Q: What is the starting design, and how does it sit on its target?

A: It is a 68-residue minibinder against a methylated-DNA--protein-cysteine methyltransferase from Diabrotica, possibly one domain of that protein.

Target: MSPNFIISKISNAEYKEKSPVSITYGKLETKYGKSVLAFLEKQICFVSFGDDFNSGIKVLQTNFPTADFTCDDSIATSKIHYFDPNTTEDIKLILKGTEFEIMVWEYLLQIKEGTTVPYEEVAKGIGKPTAVRAVANAIGKNNIAFFIPCHRVISKTGDPGKYGWGRDRKLKMLADENVFF

Starting binder: SAREYLAELVFLLKEVGDKEAFDSFAESLGQDEEDPDAQAIFQLYKDFTEENPEASYDEVLEYIRERV

The binder's first two helices and nearby loops meet a surface that includes the target's hydrophobic Phe100 and positively charged Lys128 and Arg133. Structures and outcomes alike are computed rather than measured, with each effect found by comparing modelled interfaces. Every step changes the binder, starting from the working design, the best one so far.

Q: What comes of p.Glu8Met with p.Ala38Glu?

A: Predicted binding is much weaker. Glu8, on helix 1, rests against the target's Thr130, Ala131 and Arg133 and hydrogen-bonds to the backbone of Arg133 and Ala134, bonds that methionine is poorly suited to make. Ala38, on helix 3, only grazes that arginine. The variant has no reliable placement, so its contacts are unknown.

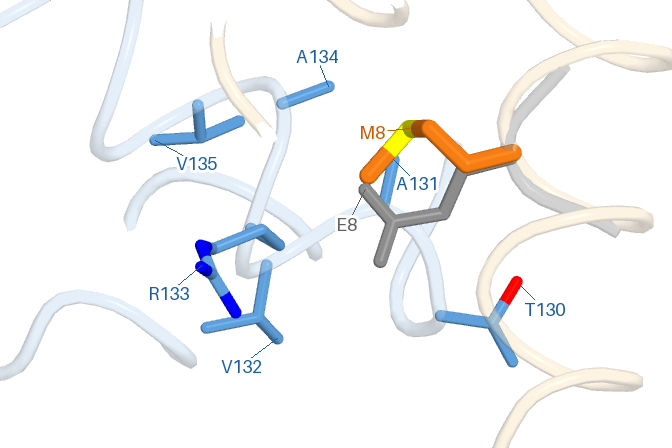
p.Glu8Met is overlaid on the earlier pose near target Thr130 to Val135, with the old side chain gray, the new one orange and target residues blue. These views use one predicted model apiece and draw its polar contacts as dashes; a bond that most other predictions lack is treated as absent in the text.

Q: And p.Glu8Asn with p.Leu29Trp?

A: The pair weakens predicted binding and leaves the pose uncertain. Asparagine is shorter than Glu8 and uncharged, so it may miss the target's backbone. On helix 2, tryptophan could crowd the spot where Leu29 leans on the target's Arg133.

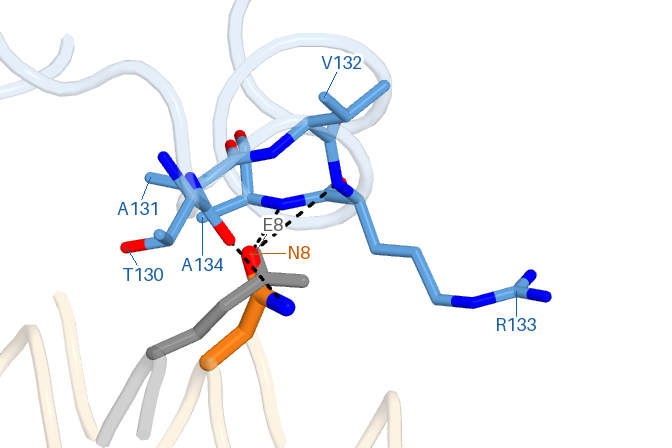
p.Glu8Asn appears beside target Thr130 to Ala134.

Q: What about p.Glu15Asp and p.Ser24Gly?

A: Binding is predicted to be weaker, with no dependable pose. Glu15, on helix 1, forms a salt bridge with the target's Lys128, and aspartate keeps the necessary charge. Glycine removes the hydroxyl through which Ser24 bonds to the target's Asn137, and may loosen helix 2.

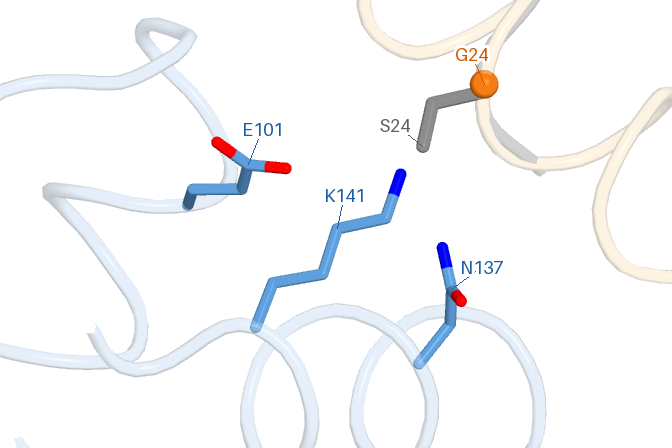
p.Ser24Gly is shown with target Glu101, Asn137 and Lys141.

Q: How do p.Tyr5Asp, p.Glu20Gln, p.Ser24Asn and p.Phe25Thr fare?

A: They give weaker predicted binding and an unsettled placement. Tyr5, Glu20 and Ser24 hydrogen-bond to the target's Arg133, Asn12 and Asn137 respectively, while Phe25 covers its Arg133 and Ala134. Losing two aromatic rings may remove useful packing, but no single change can be blamed.

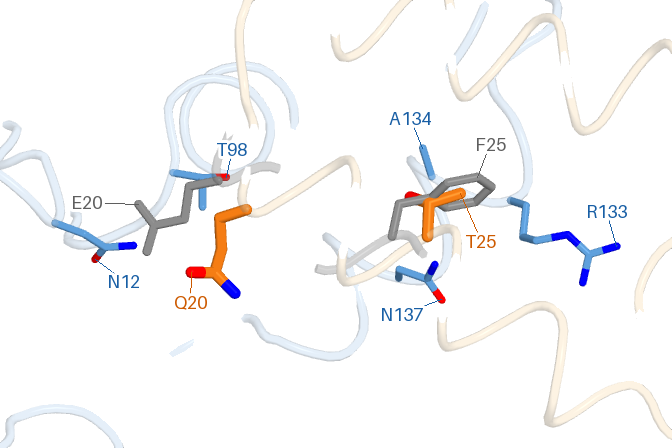
p.Phe25Thr and p.Glu20Gln are drawn with target Asn12, Thr98, Arg133, Ala134 and Asn137.

Q: What follows from p.Leu12Phe, p.Asp18Asn, p.Ala21Leu and p.Leu29Ile?

A: Predicted binding becomes far weaker. Leu12 and Ala21 both touch the target's Phe100, where larger side chains may not fit. Asp18, in the loop between them, bonds to the backbone of the target's Glu99 and Phe100. Asparagine would relieve charge repulsion with that glutamate but might bond less well, and isoleucine reshapes the contact with target Arg133. No trustworthy pose is available to test these ideas.

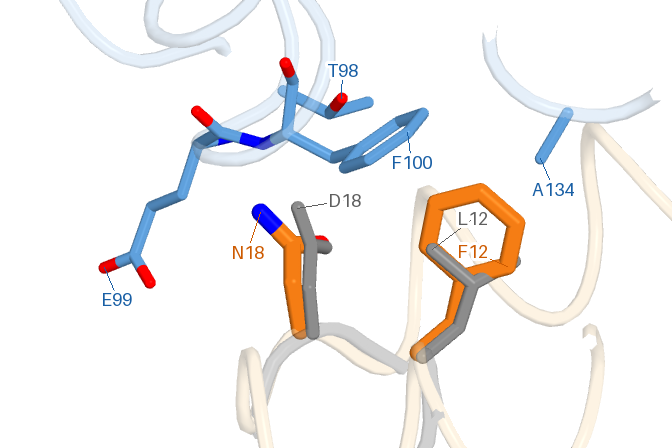
p.Asp18Asn and p.Leu12Phe are overlaid on the earlier pose by target Thr98 to Phe100 and Ala134.

Q: What of p.Glu8Lys, p.Glu20Arg, p.Ala21Leu and p.Ser28Arg?

A: The result is much weaker predicted binding, without a clear pose. Three positive side chains arrive at a site already carrying the target's Lys128 and Arg133, so repulsion is plausible. Lysine also cannot accept Glu8's backbone hydrogen bonds, and both Ala21 and Ser28, which touches target Asn137, gain considerable bulk.

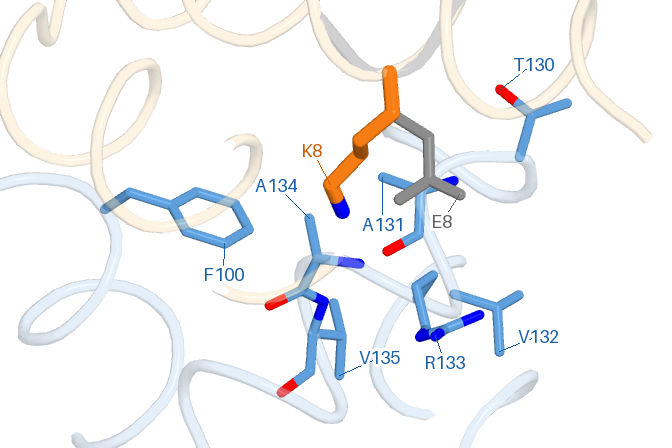
p.Glu8Lys is overlaid on the earlier pose near target Phe100 and Thr130 to Val135.

Q: How about p.Glu20Tyr with p.Ala21Gly?

A: Modelled binding is far weaker, and the binder's position is unresolved. At the start of helix 2, a rigid ring replaces the glutamate lying against the target's Asn12 and Thr98. Glycine removes the methyl group that meets the target's Phe100, possibly leaving a gap.

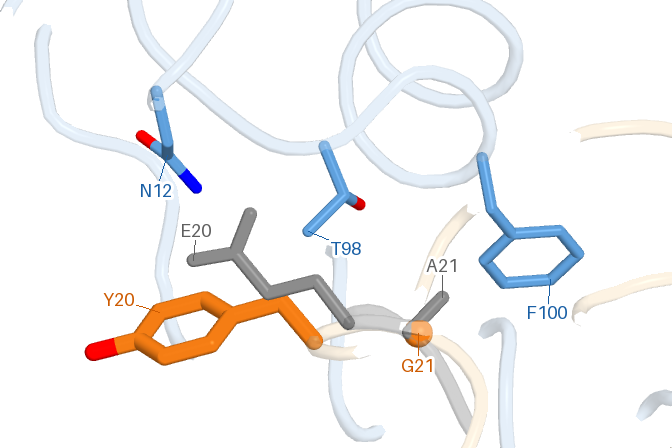
p.Glu20Tyr and p.Ala21Gly appear with target Asn12, Thr98 and Phe100.

Q: And p.Ala21Gly alongside p.Ser28Glu?

A: These make predicted binding much weaker, with no firm placement. The methyl against target Phe100 is removed, and glutamate may be too long for Ser28's place beside target Asn137, however attractive a negative charge near target Arg133 looks.

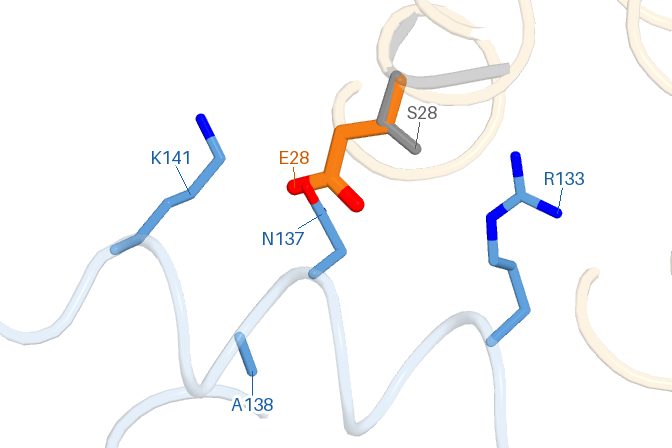
p.Ser28Glu is overlaid on the earlier pose among target Arg133, Asn137, Ala138 and Lys141.

Q: What do p.Glu20Leu and p.Ala38Tyr do?

A: They leave predicted binding far weaker and the pose in doubt. Leucine cannot reproduce Glu20's hydrogen bond to the target's Asn12, and tyrosine puts a large ring where Ala38 only just reaches the target's Arg133. Either could matter.

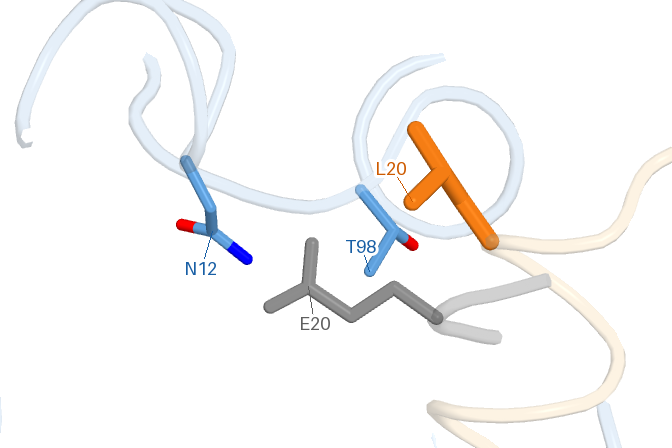
p.Glu20Leu is shown beside target Asn12 and Thr98.

Q: What happens with p.Glu8Gln and p.Leu29Gln?

A: Binding is expected to be much weaker, and no convincing pose emerges. Glutamine nearly matches Glu8 in shape, which hints that charge matters beside the target's Arg133. However, Leu29's hydrophobic contact with that arginine turns polar at the same time.

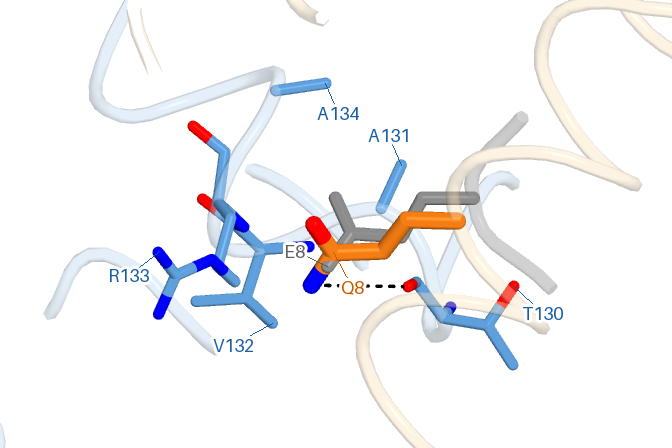
p.Glu8Gln is drawn against target Thr130 to Ala134.

Q: What about p.Glu20Tyr with p.Ser24Lys?

A: Far weaker binding is predicted, with an uncertain placement. Both changes replace hydrogen-bonding residues, the partners of target Asn12 and Asn137. Lysine is much longer than serine and may also be repelled by the target's Lys141.

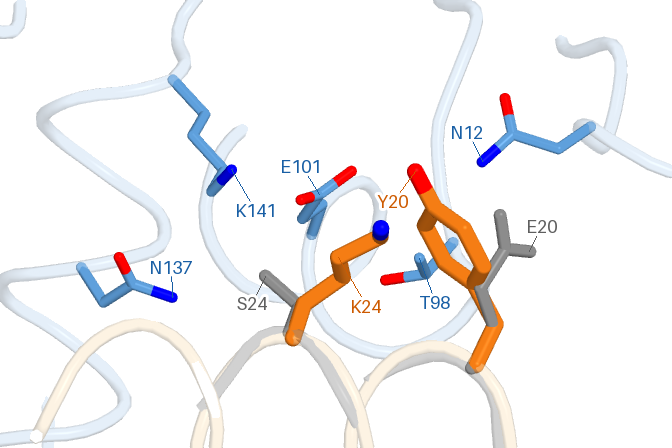
p.Glu20Tyr and p.Ser24Lys are overlaid on the earlier pose near target Asn12, Thr98, Glu101, Asn137 and Lys141.

Q: How do p.Ala7Glu and p.Phe25Met fare?

A: Predicted binding is much stronger, and both enter the working design. Met25 lies against the target's Arg133 and Ala134 as Phe25 does, perhaps fitting more easily because it is flexible. Position 7, on helix 1, has no lasting target contact either way, though its new charge might suit the positive site. Neither change is tested alone.

Elsewhere, the binder's Val16 now touches target Glu99, and Asp18 is no longer close to that residue's like charge. The binder also gives up Tyr5's hydrogen bond and Asp35's salt bridge to target Arg133.

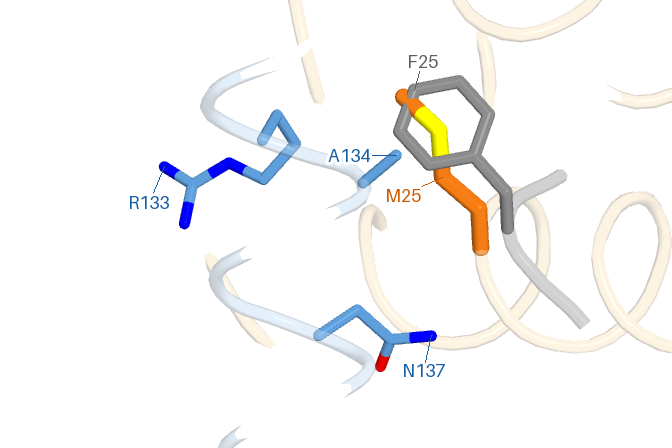
p.Phe25Met appears with target Arg133, Ala134 and Asn137.

Q: What comes of p.Glu8Leu, p.Phe11Trp, p.Leu12Tyr and p.Glu20Leu?

A: Against the new working design, predicted binding is far weaker, with no reliable pose. The leucines forfeit both glutamates' hydrogen bonds. Phe11 touches the target's Phe100, Lys128 and Ala131, and Leu12 its Phe100 and Ala134, so enlarging both may overfill this patch.

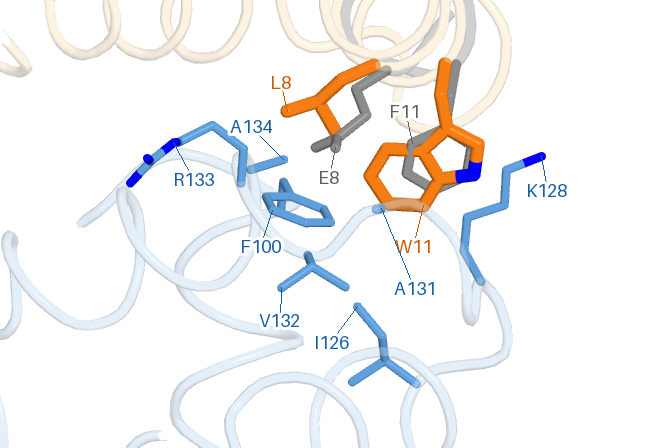
p.Glu8Leu and p.Phe11Trp are overlaid on the earlier pose near target Phe100, Lys128, Ala131 and Arg133.

Q: And p.Phe11Leu with p.Leu29Met?

A: Much weaker predicted binding results, and the placement is unclear. Both side chains stay hydrophobic, one losing its ring beside target Phe100 and the other its branch beside target Arg133. The old contacts do not explain so large an effect.

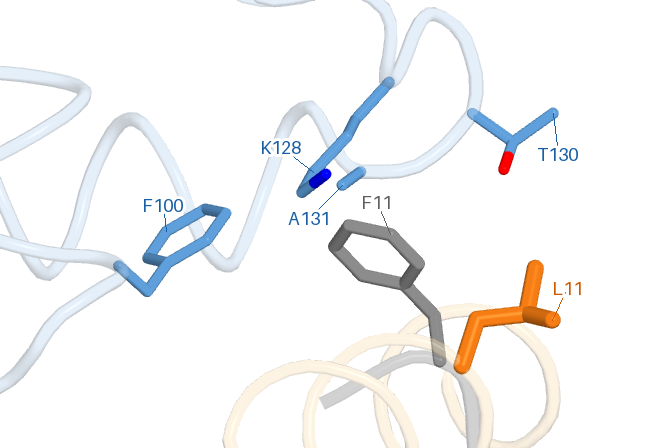
p.Phe11Leu is shown with target Phe100, Lys128, Thr130 and Ala131.

Q: What do p.Phe22Met and p.Glu27Lys do?

A: They make predicted binding stronger and are carried forward. Neither helix 2 position consistently touches the target before or after, and the only contact difference is that the binder's Val16 leaves target Glu99. The contacts do not account for the gain, which may arise within the binder's own fold.

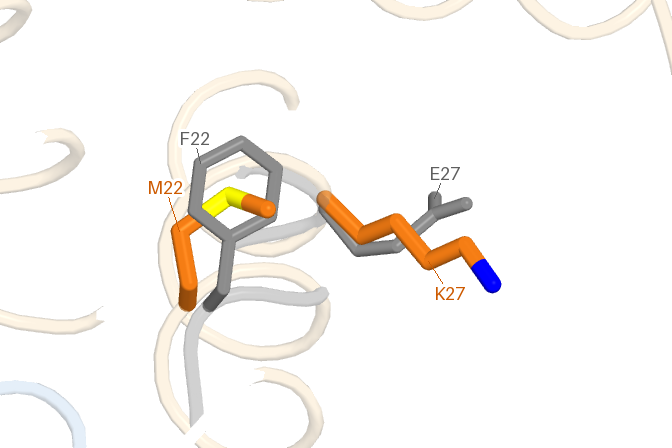
p.Phe22Met and p.Glu27Lys are shown with no target residue near enough to draw.

Q: What follows from p.Phe11Ile, p.Leu13Tyr, p.Glu15Asp and p.Ala55Gly?

A: Binding is predicted to be stronger, so all four join the working design. Ile11 only brushes the target's Lys128 and Thr130, giving up the ring's broader packing. Asp15 keeps the salt bridge to that lysine and now rests against it, as does the binder's Val16, so a smaller residue 11 may let these neighbours close in. Tyr13 on helix 1 and Gly55 in a loop, like the residues they replace, make no steady target contact.

The credit cannot be divided, but the earlier loss with p.Glu15Asp may owe more to its partner, p.Ser24Gly.

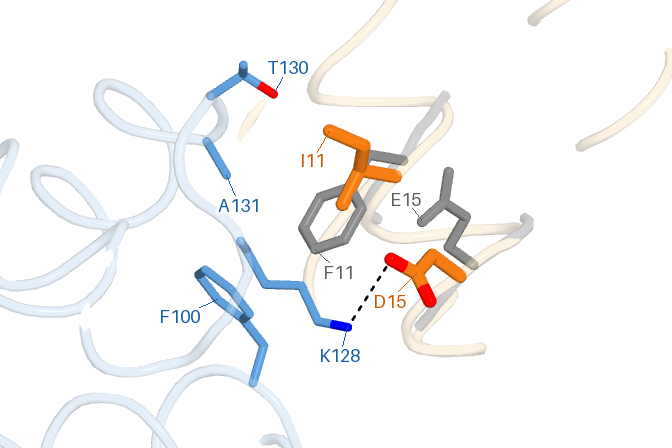
p.Phe11Ile and p.Glu15Asp are drawn with target Phe100, Lys128, Thr130 and Ala131.

Q: What about p.Ala21Tyr with p.Ser24Val?

A: Predicted binding turns much weaker, with no dependable pose. Tyrosine may be too large for Ala21's place against the target's Phe100, and valine lacks Ser24's hydroxyl for the target's Asn137.

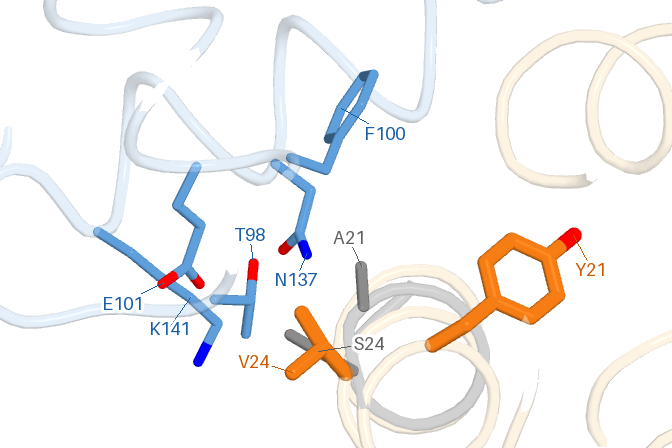
p.Ala21Tyr and p.Ser24Val are overlaid on the earlier pose near target Thr98, Phe100, Glu101, Asn137 and Lys141.

Q: Which design comes out best overall?

A: It is the one carrying p.Ala7Glu, p.Phe11Ile, p.Leu13Tyr, p.Glu15Asp, p.Phe22Met, p.Phe25Met, p.Glu27Lys and p.Ala55Gly. Its interface is modelled with confidence, and its predicted binding is much stronger than the starting design's.

Final binder: SAREYLEELVILYKDVGDKEAMDSMAKSLGQDEEDPDAQAIFQLYKDFTEENPEGSYDEVLEYIRERV

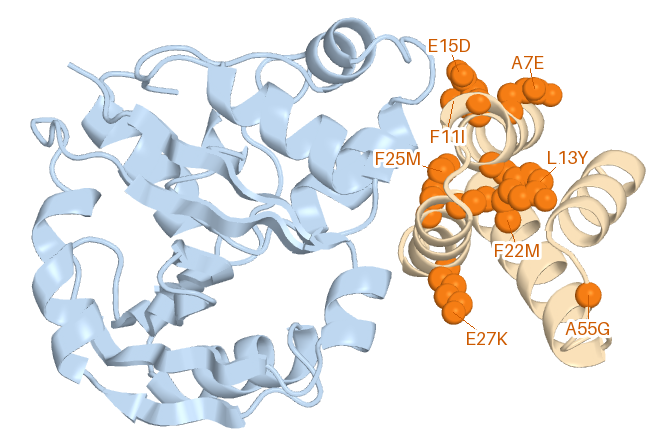
The final complex shows the target in pale blue, the binder in pale orange and side chains that differ from the start as orange spheres.

Q: What does this target want from a binder?

A: The predictions favor well-placed acidic groups: binder Glu8 at the backbone of target Arg133 and Ala134, Asp18 at target Thr98 to Phe100, and Asp15 and Asp32 in salt bridges with target Lys128 and Arg133.

They also favor modest hydrophobic side chains, with binder Leu12, Val16 and Ala21 around target Phe100, and Met25 and Leu29 joining Tyr5 along target Arg133. Binder position 11 need not be aromatic. Small polar residues suit target Asn137, which in the final model hydrogen-bonds to binder Ser24 and Ser28, the latter also bonding to target Arg133. Binder Glu20 stays against target Asn12 and Thr98, though without its original hydrogen bond.

The predictions argue against replacing binder Glu8, Glu20, Ala21, Ser24 or Leu29, crowding target Phe100, or adding positive charge to the contact face. Because every step combines changes, these are patterns across variants, and no single residue's contribution is established.